Client: The target is a bacterial indole-3-glycerol-phosphate synthase.

Target sequence: MKSLDKILNSNISEIGFNKHNNENHSKLSIIGLTTQSINFDKFDCDSFVSDFYDPKSNKSFGKYISKNDTNDSVEKFDFIIIINPENSNINFFSYDNPIGFQIKHDLEISDLRLSTLDSLNFDICIYEASDINISNLNNILSIKDKINSIRSNWFIYLDKKDYSEDNLQFIYDLGFIGIVINLDKINIKDFKNIKKMTNKVRDSKNGKI

Starting binder: MSEEEERRFERRYARLFAFNRQMRDALERNPGLSPETREERKRDIRRRALRELIRIAQELAAARRAARR

Folding the sequences together gives this model.
């Protein structure tokens, strides 16, 4: 059974949690998302989401659930992400590893649906917001409504251009513990720049927003 | 379906959500659990909640069918 802590922080070992260089650990975890078979070692992510599982990697691999997936087809993966409940079989809740849920930015989602999602105890939630301006007040309020209503380990998924140093600090202050980067749409130089910026994020004196 | 019947189903959902949250809070506050045990117990809570959600949804659907005829 795969540990959630290892999925969220690739630097954790089973022995020596909180390595002596703890102040060097990023406050924001990175999930690398790809639809292609790539050299995963080139990208220093905490975990990956892909249709491809690399058994030689020491990183965790998750999979988006598609219409054709079954519990057998995803058994080898370290976690799964449900992205479309209309196409997802409830039998996936028998899966023995961590289960996540991805939600698209939506200004009108019912309280009943929010409470139902909260009651399912998703280990990871991804807020997909690649098509919106996250600095807009209405969008921020909608984001906070979701992440406060559904208790989980929240990641945000934006276009790479939106992962500036100021935005990454803001994302962390909102309550996100990580980001999703689409590895199909980024070169290694830009990835390394974003990774460097995630390492600069710090706890605010006033706490989270 | 009558407003009173709908309110009864709403109260059942609310009790489920409150009980689920209480169990999760108690689990997170228990310092004696290993990380692995805590995650396993969280999955058990999820499975129980899913069974109850399905049961409530089925009963609600049946009540709605009966009300139409």
């Amino acid at each position: 059974m795969k540990s959630l802590d290892k999925i969220l922080n690739s630097n954790i070992s089973e022995i020596g949690f909180n390595k002596h260089n703890n102040e060097n650990h990023s406050k924001l975890s990175i999930i690398g998302l790809t639809t292609q078979s790539i050299n995963f070692d080139k990208f220093d992510c905490d975990s990956f989401v892909s249709d491809f599982y690399d058994p030689k990697s020491n990183k965790s691999f998750g999979k988006y659930i598609s219409k054709n997936d079954t519990n057998d087809s995803v058994e080898k993966f370290d976690f799964i992400i449900i992205i479309n409940p209309e196409n997802s079989n409830i039998n996936f809740f028998s899966y023995d590893n961590p289960i996540g849920f991805q939600i698209k930015h939506d200004l009108e989602i019912s309280d009943l649906r929010l409470s139902t999602l909260d009651s399912l105890n998703f280990d990871i939630c991804i807020y997909e917001a690649s098509d919106i301006n996250i600095s807009n007040l209405n969008n921020i309020l909608s984001i906070k409504d979701k992440i406060n209503s559904i208790r989980s380990n929240w990641f945000i998924y934006l276009d790479k251009k939106d992962y500036s140093e100021d935005n990454l600090q803001f994302i962390y202050d909102l309550g996100f513990i990580g980001i999703v980067i689409n590895l199909d749409k980024i070169n290694i130089k830009d990835f390394k720049n974003i990774k460097k910026m995630t390492n600069k994020v710090r706890d605010s004196k006033n706490g989270k927003i | 379906m009558s407003e009173e019947e709908e309110r009864r189903f709403e109260r059942r959902y609310a009790r489920l959500f409150a009980f689920n949250r209480q169990m999760r809070d108690a689990l997170e506050r228990n310092p004696g659990l290993s990380p692995e045990t805590r995650e396993e117990r969280k999955r058990d809570i999820r499975r129980r909640a899913l069974r109850e959600l399905i049961r409530i949804a089925q009963e609600l659907a049946a009540a709605r069918r009966a009300a139409r005829r």

Consultant: All structures and binding changes here are computed predictions, with no measurement to confirm them.

Client: Would a binder with R21F and A49H outcompete the starting design for the target?

Consultant: No, it is predicted to lose badly. In the starting binder, Arg21 forms a salt bridge with target Asp118, and Ala49 rests against target Ser119. The mutant has no reliable bound structure. Lost charge pairing or crowding by histidine could be responsible, but I can't separate them.

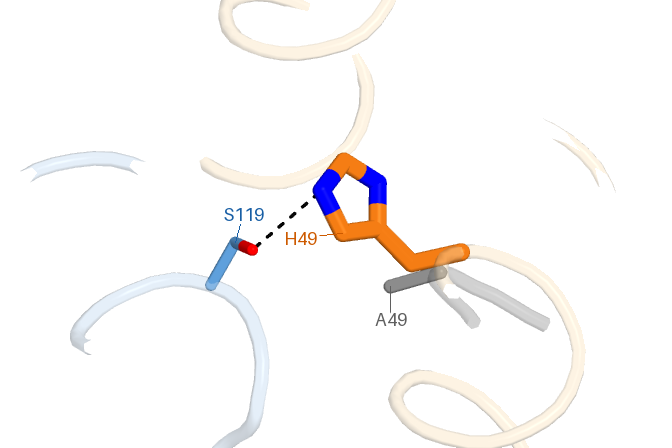
Close-up of A49H, with the old side chain in gray, the new one in orange and target Ser119 in blue. Throughout, dashed lines are the polar contacts of just the one model drawn; the description keeps to bonds found in a majority of the models.

Client: I'm thinking about F17M with I45V. Worth it?

Consultant: Probably not; predicted binding falls sharply. Binder Phe17 lies against target Leu112, Ser115, Thr116 and Ser119, while binder Ile45 only grazes target Asn121. Flexible methionine may cover that target helix less well than a ring, though the mutant's placement is too uncertain to tell.

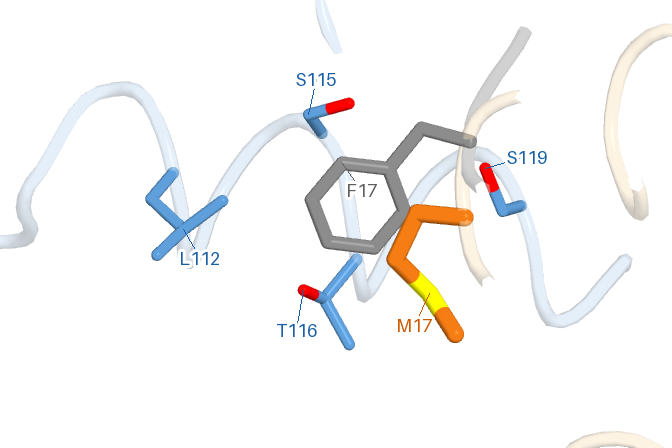
F17M beside target Leu112, Ser115, Thr116 and Ser119.

Client: Can R21K with R24W out-bind the starting design?

Consultant: No, it falls far short in the prediction, with no convincing binding mode. Binder Arg24 pairs with target Asp118 and hydrogen-bonds to the target's Asn121 and the backbone of Asp118 and Arg151. Lysine preserves the charge at 21, but tryptophan probably cannot reproduce that network.

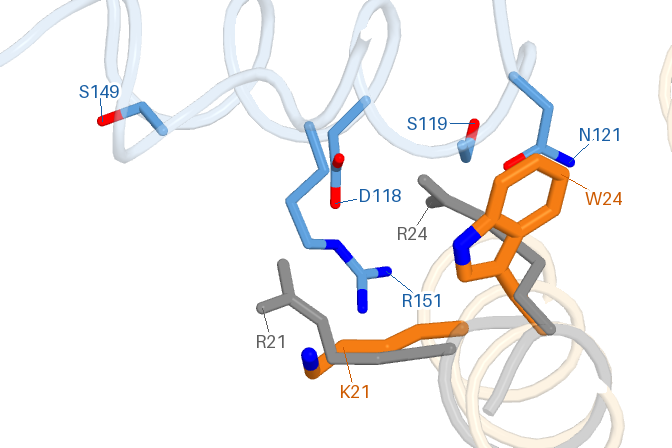
R24W and R21K near target Asp118, Asn121 and Arg151.

Client: Would R24Y with L50A outcompete the starting design?

Consultant: No, it is expected to lose. Tyrosine removes the charge at 24, and alanine shortens binder Leu50, which sits against target Phe93 and Leu120. Either loss could matter, and there is no dependable mutant complex to inspect.

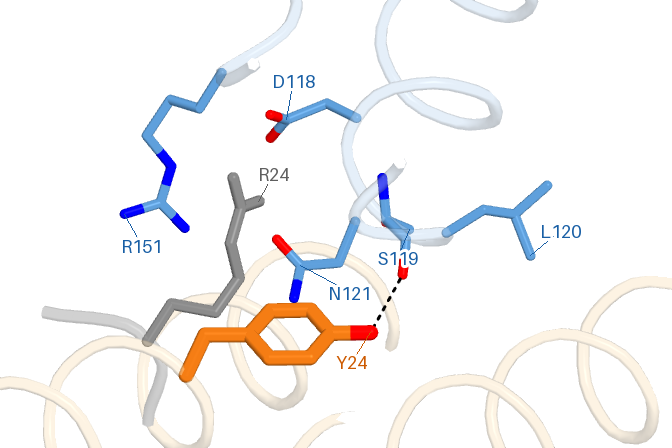
R24Y with target Asp118, Asn121 and Arg151.

Client: How about K42H with A49S? Worth trying?

Consultant: Probably, yes. A large gain in binding is predicted. Binder Lys42 bonds to target Asn121 through its own backbone; His42 keeps that bond, adds one to the asparagine's backbone and nestles against it. Binder Ser49 retains alanine's contact with target Ser119 and adds a hydrogen bond to its backbone. Binder Asn20 also gains a bond to target Asn121. Both substitutions seem to satisfy exposed polar groups, though neither can be credited alone. This mutant becomes the working design.

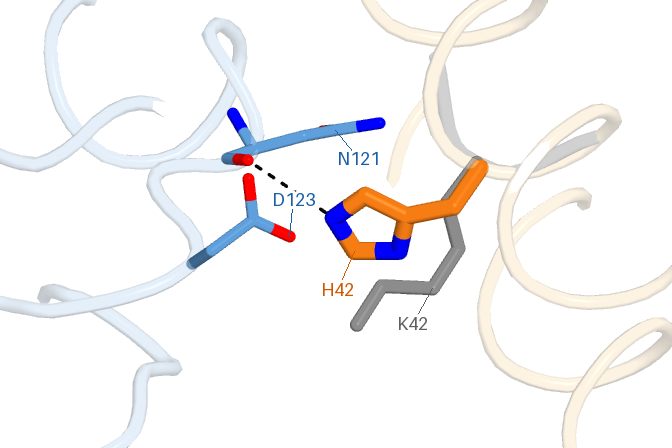
K42H beside target Asn121 and Asp123.

Client: Can adding E28L and A63L beat that working design?

Consultant: No, its predicted binding is weaker. Binder Glu28 forms a salt bridge with target Arg151 that leucine cannot make, while position 63 has no lasting target contact either way. Binder Arg47 also loses its hold on target Phe93 and Ser94. The missing charge pair is a plausible cause.

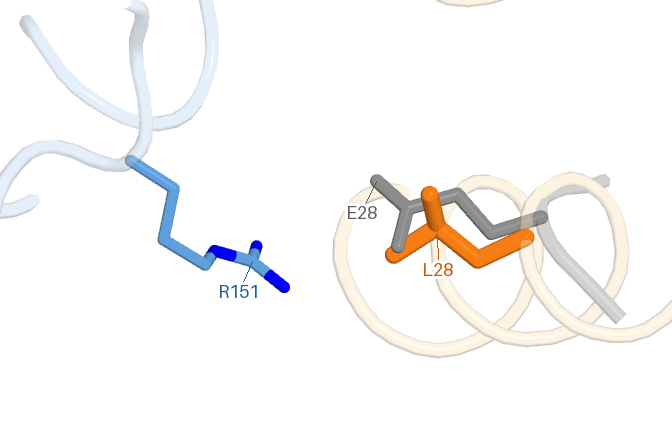
E28L near target Arg151.

Client: Would R21W alone outcompete the working design?

Consultant: No, the prediction has it losing. Binder Trp21 leans on target Arg151, removing a close approach of positive charges but giving up the salt bridge to target Asp118. Binder Asp25 and Glu28 also lose their bridges to that arginine. The ring apparently doesn't repay those losses.

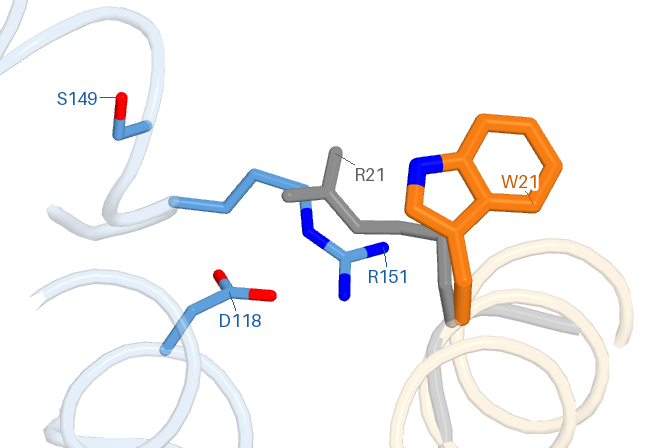
R21W with target Asp118, Ser149 and Arg151.

Client: I'm considering R24M with E28L. Worth it?

Consultant: Probably not; binding is predicted to drop steeply. Binder Met24 touches target Asn121 but lacks arginine's bonds, and binder Leu28 cannot pair with target Arg151. The backbone of binder His42 also lets go of target Asn121. Nonpolar side chains seem poorly suited to this charged patch.

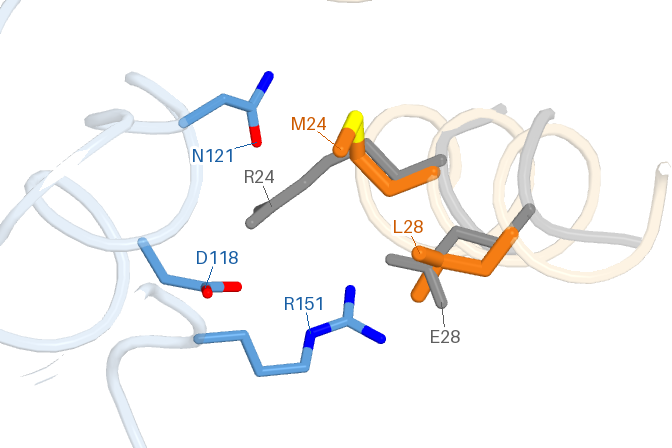
R24M and E28L near target Asp118, Asn121 and Arg151.

Client: Can R24M by itself out-bind the working design?

Consultant: No, it is computed to fall far short, even with binder Glu28 present. Methionine again keeps only the packing against target Asn121, and binder Asn20 and His42 lose hydrogen bonds too. This suggests that a long side chain is insufficient without arginine's charged, hydrogen-donating tip.

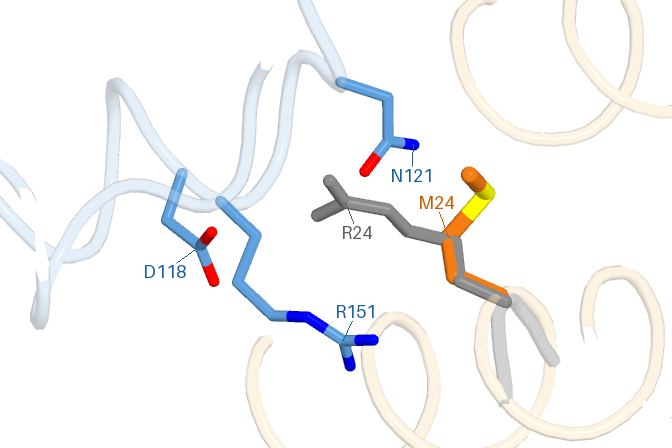
R24M near target Asp118, Asn121 and Arg151.

Client: Would the I45Y mutant outcompete the working design?

Consultant: No, it is predicted to lose heavily. Binder Ile45 merely brushes target Asn121, yet with tyrosine no trustworthy complex emerges. The larger ring might not fit, but the contacts don't explain the result.

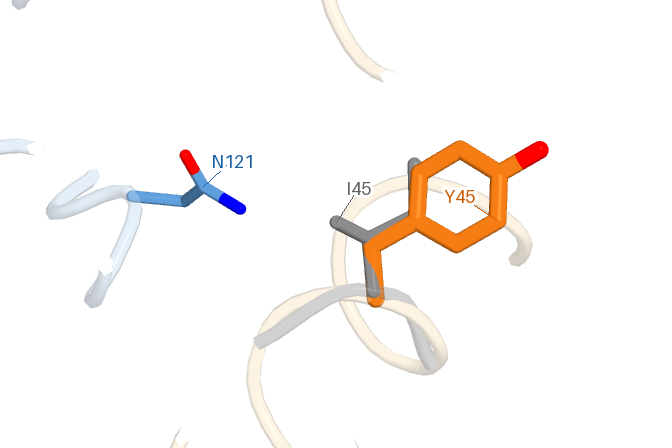
I45Y beside target Asn121.

Client: What about F17I with R24D? Worth making?

Consultant: Probably not; a large loss of binding is expected, and the mutant cannot be placed with confidence. Isoleucine removes the ring lying along the target helix, and aspartate puts a negative charge where arginine pairs with target Asp118. Poorer packing and repulsion could both contribute.

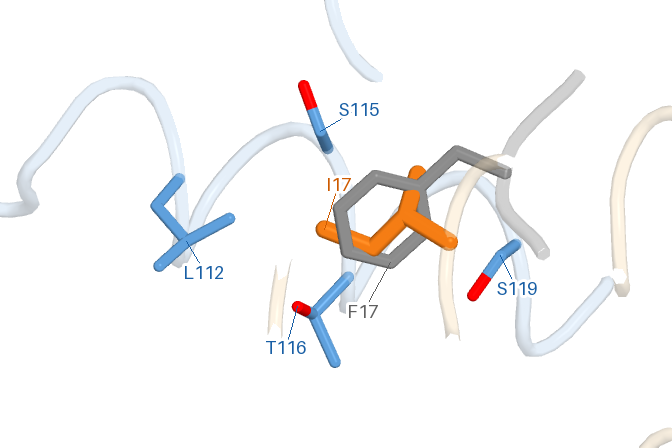
F17I with target Leu112, Ser115, Thr116 and Ser119.

Client: Can I45T out-bind the working design?

Consultant: No, it ends up far behind in predicted binding. Threonine skims target Asn121 much as isoleucine does. Elsewhere, binder His42 loses its packing against that residue, and binder Arg47 loses its bonds to the backbone of target Phe93 and Ser94. Perhaps isoleucine helps position its neighbours.

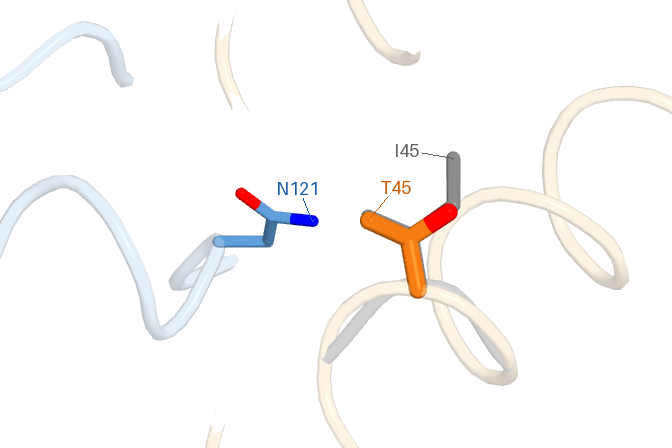
I45T beside target Asn121.

Client: Would E39H with I45S outcompete the working design?

Consultant: No, it is modelled as losing by a wide margin. Binder position 39 trades target Leu4 for Met1, Asp96, Asn97 and Pro98, and binder Ser45 gains a hydrogen bond to target Asn121. However, binder Asn20 loses its bond to that residue, and binder Arg21 its bridge to target Asp118. The new contacts may come at the expense of more useful ones.

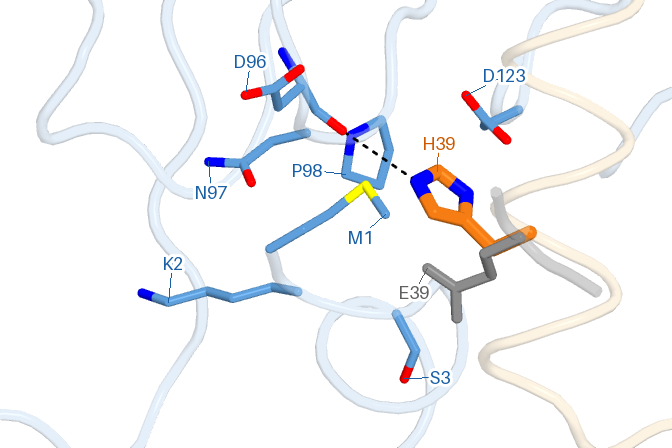
E39H with target Met1, Asp96, Asn97 and Pro98.

Client: I'm thinking about L16H. Worth it?

Consultant: Probably not; binding is predicted to fall. Binder Leu16 has no persistent target contact, whereas histidine hydrogen-bonds to target Ser119. Meanwhile, binder Ser49 loses its packing there, and the backbone of binder His42 loses its bond to target Asn121. The extra partner may disturb an existing fit.

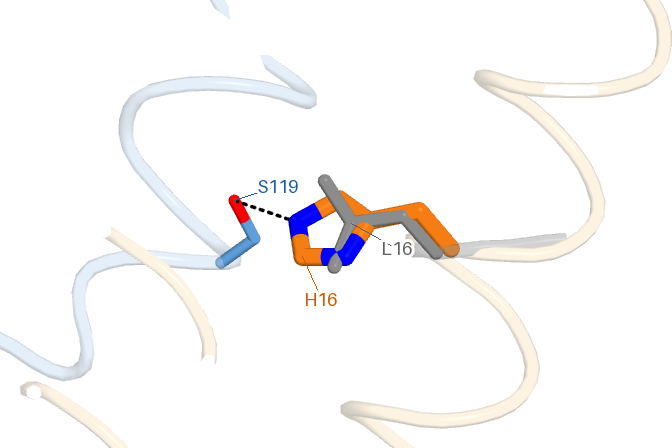
L16H beside target Ser119.

Client: Can Y13L out-bind the working design?

Consultant: No, it is expected to fall short. Binder Tyr13 rests on target Leu112, which the smaller leucine hardly reaches, so the ring's reach seems useful. Binder Glu28 and Arg47 lose contacts as well.

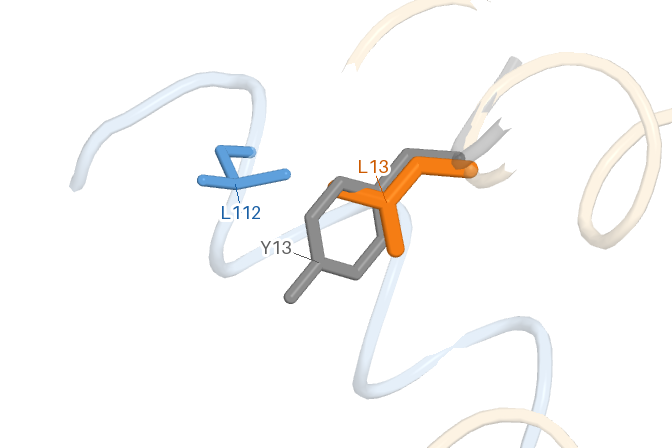
Y13L beside target Leu112.

Client: Would F9I with E39R outcompete the working design?

Consultant: Yes, plausibly it would; predicted binding improves. Binder position 9 makes no regular target contact before or after. Binder Glu39 touches target Leu4 and bonds to its backbone, whereas Arg39 only grazes target Asp5 and Asn9, and binder Arg24 loses a bond to target Asn121. These contacts don't explain the gain, though a positive charge may suit the acidic residues nearby. Both substitutions carry forward.

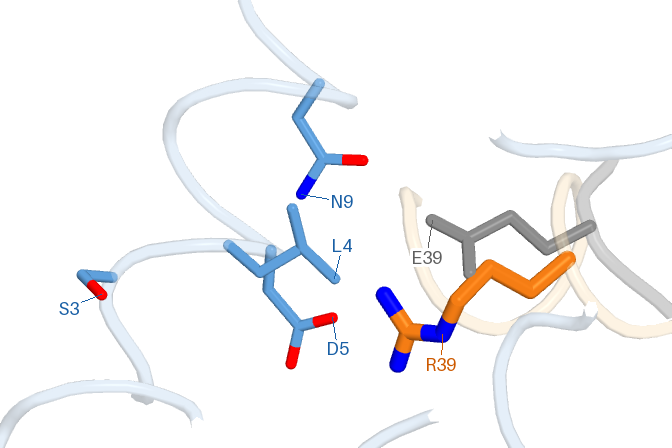
E39R with target Ser3, Leu4, Asp5 and Asn9.

Client: Is R43N worth adding to that?

Consultant: Probably, yes. A gain in binding is predicted. Binder Asn43 keeps arginine's hydrogen bond to the backbone of target Asp96 while shedding the packing there. Binder Arg39 now meets target Pro98 and forms a salt bridge with target Asp123, perhaps because its neighbour is shorter and uncharged. R43N joins the working design.

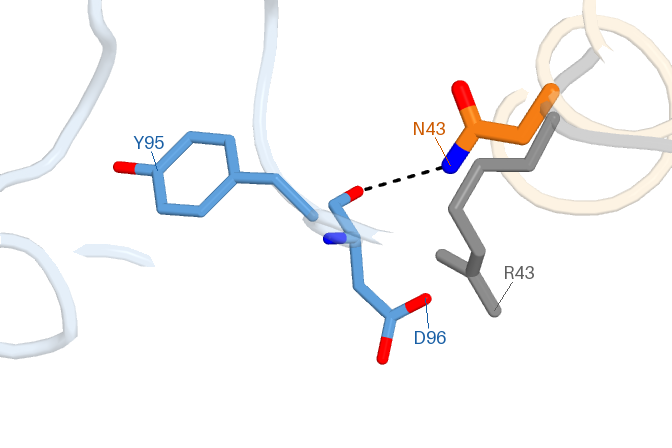
R43N near target Tyr95 and Asp96.

Client: Can F17Y out-bind this working design?

Consultant: No, its computed binding is weaker. Binder Tyr17 keeps phenylalanine's packing partners and adds a hydrogen bond to target Thr116, so the contacts give no clear reason. Taking the hydroxyl out of water may cost more than the bond returns.

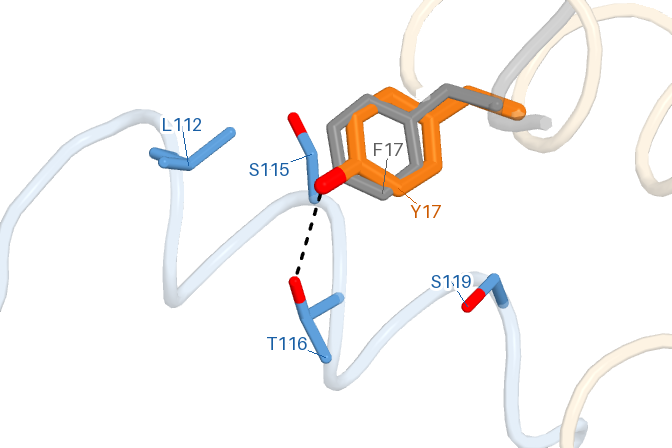
F17Y with target Leu112, Ser115, Thr116 and Ser119.

Client: Which design comes out best overall?

Consultant: The one carrying F9I, E39R, K42H, R43N and A49S. It is predicted to bind far better than the start, with a confidently modelled interface.

Its sequence: MSEEEERRIERRYARLFAFNRQMRDALERNPGLSPETRRERHNDIRRRSLRELIRIAQELAAARRAARR

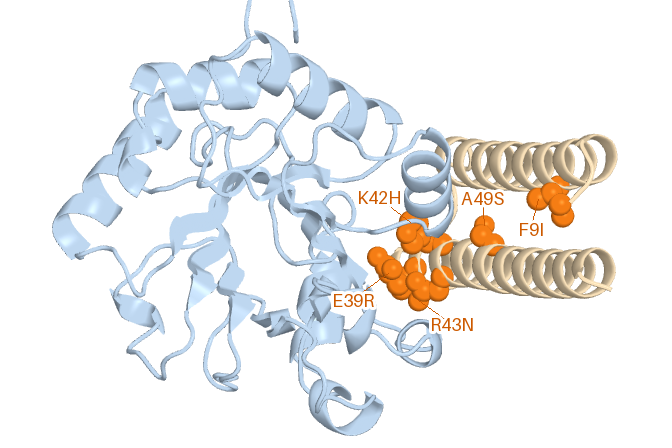
The final complex, with the target in pale blue, the binder in pale orange and the side chains that differ from the start as orange spheres.

Client: So what does this target want from a binder?

Consultant: On the binder's first helix, the predictions favor aromatic Tyr13 and Phe17 against the target helix around Leu112, followed by polar Asn20 at target Ser119 and Asn121. They strongly favor binder Arg24, which pairs with target Asp118 and donates hydrogen bonds to the target backbone. Acidic binder residues at 25 and 28 complement target Arg151.

On the second helix, they favor hydrogen-bonding His42 and small, polar Ser49, judged as a pair, at target Asn121 and Ser119. A neutral binder Asn43 suits the backbone of target Asp96, alongside a positive binder Arg39 that reaches target Glu14 and Asp123. Binder Arg46 and Arg47 bridge to target Asp123 and Asp96, and binder Leu50 and Leu53 cover the patch around target Leu120, although no mutant isolates their contributions.

The predictions also favor keeping binder Arg21 and Ile45, despite their small direct part in the final interface. They disfavor removing the positive charge at 24, replacing phenylalanine at 17 even with tyrosine, and adding a hydrogen bond at the cost of established contacts around target Ser119 and Asn121.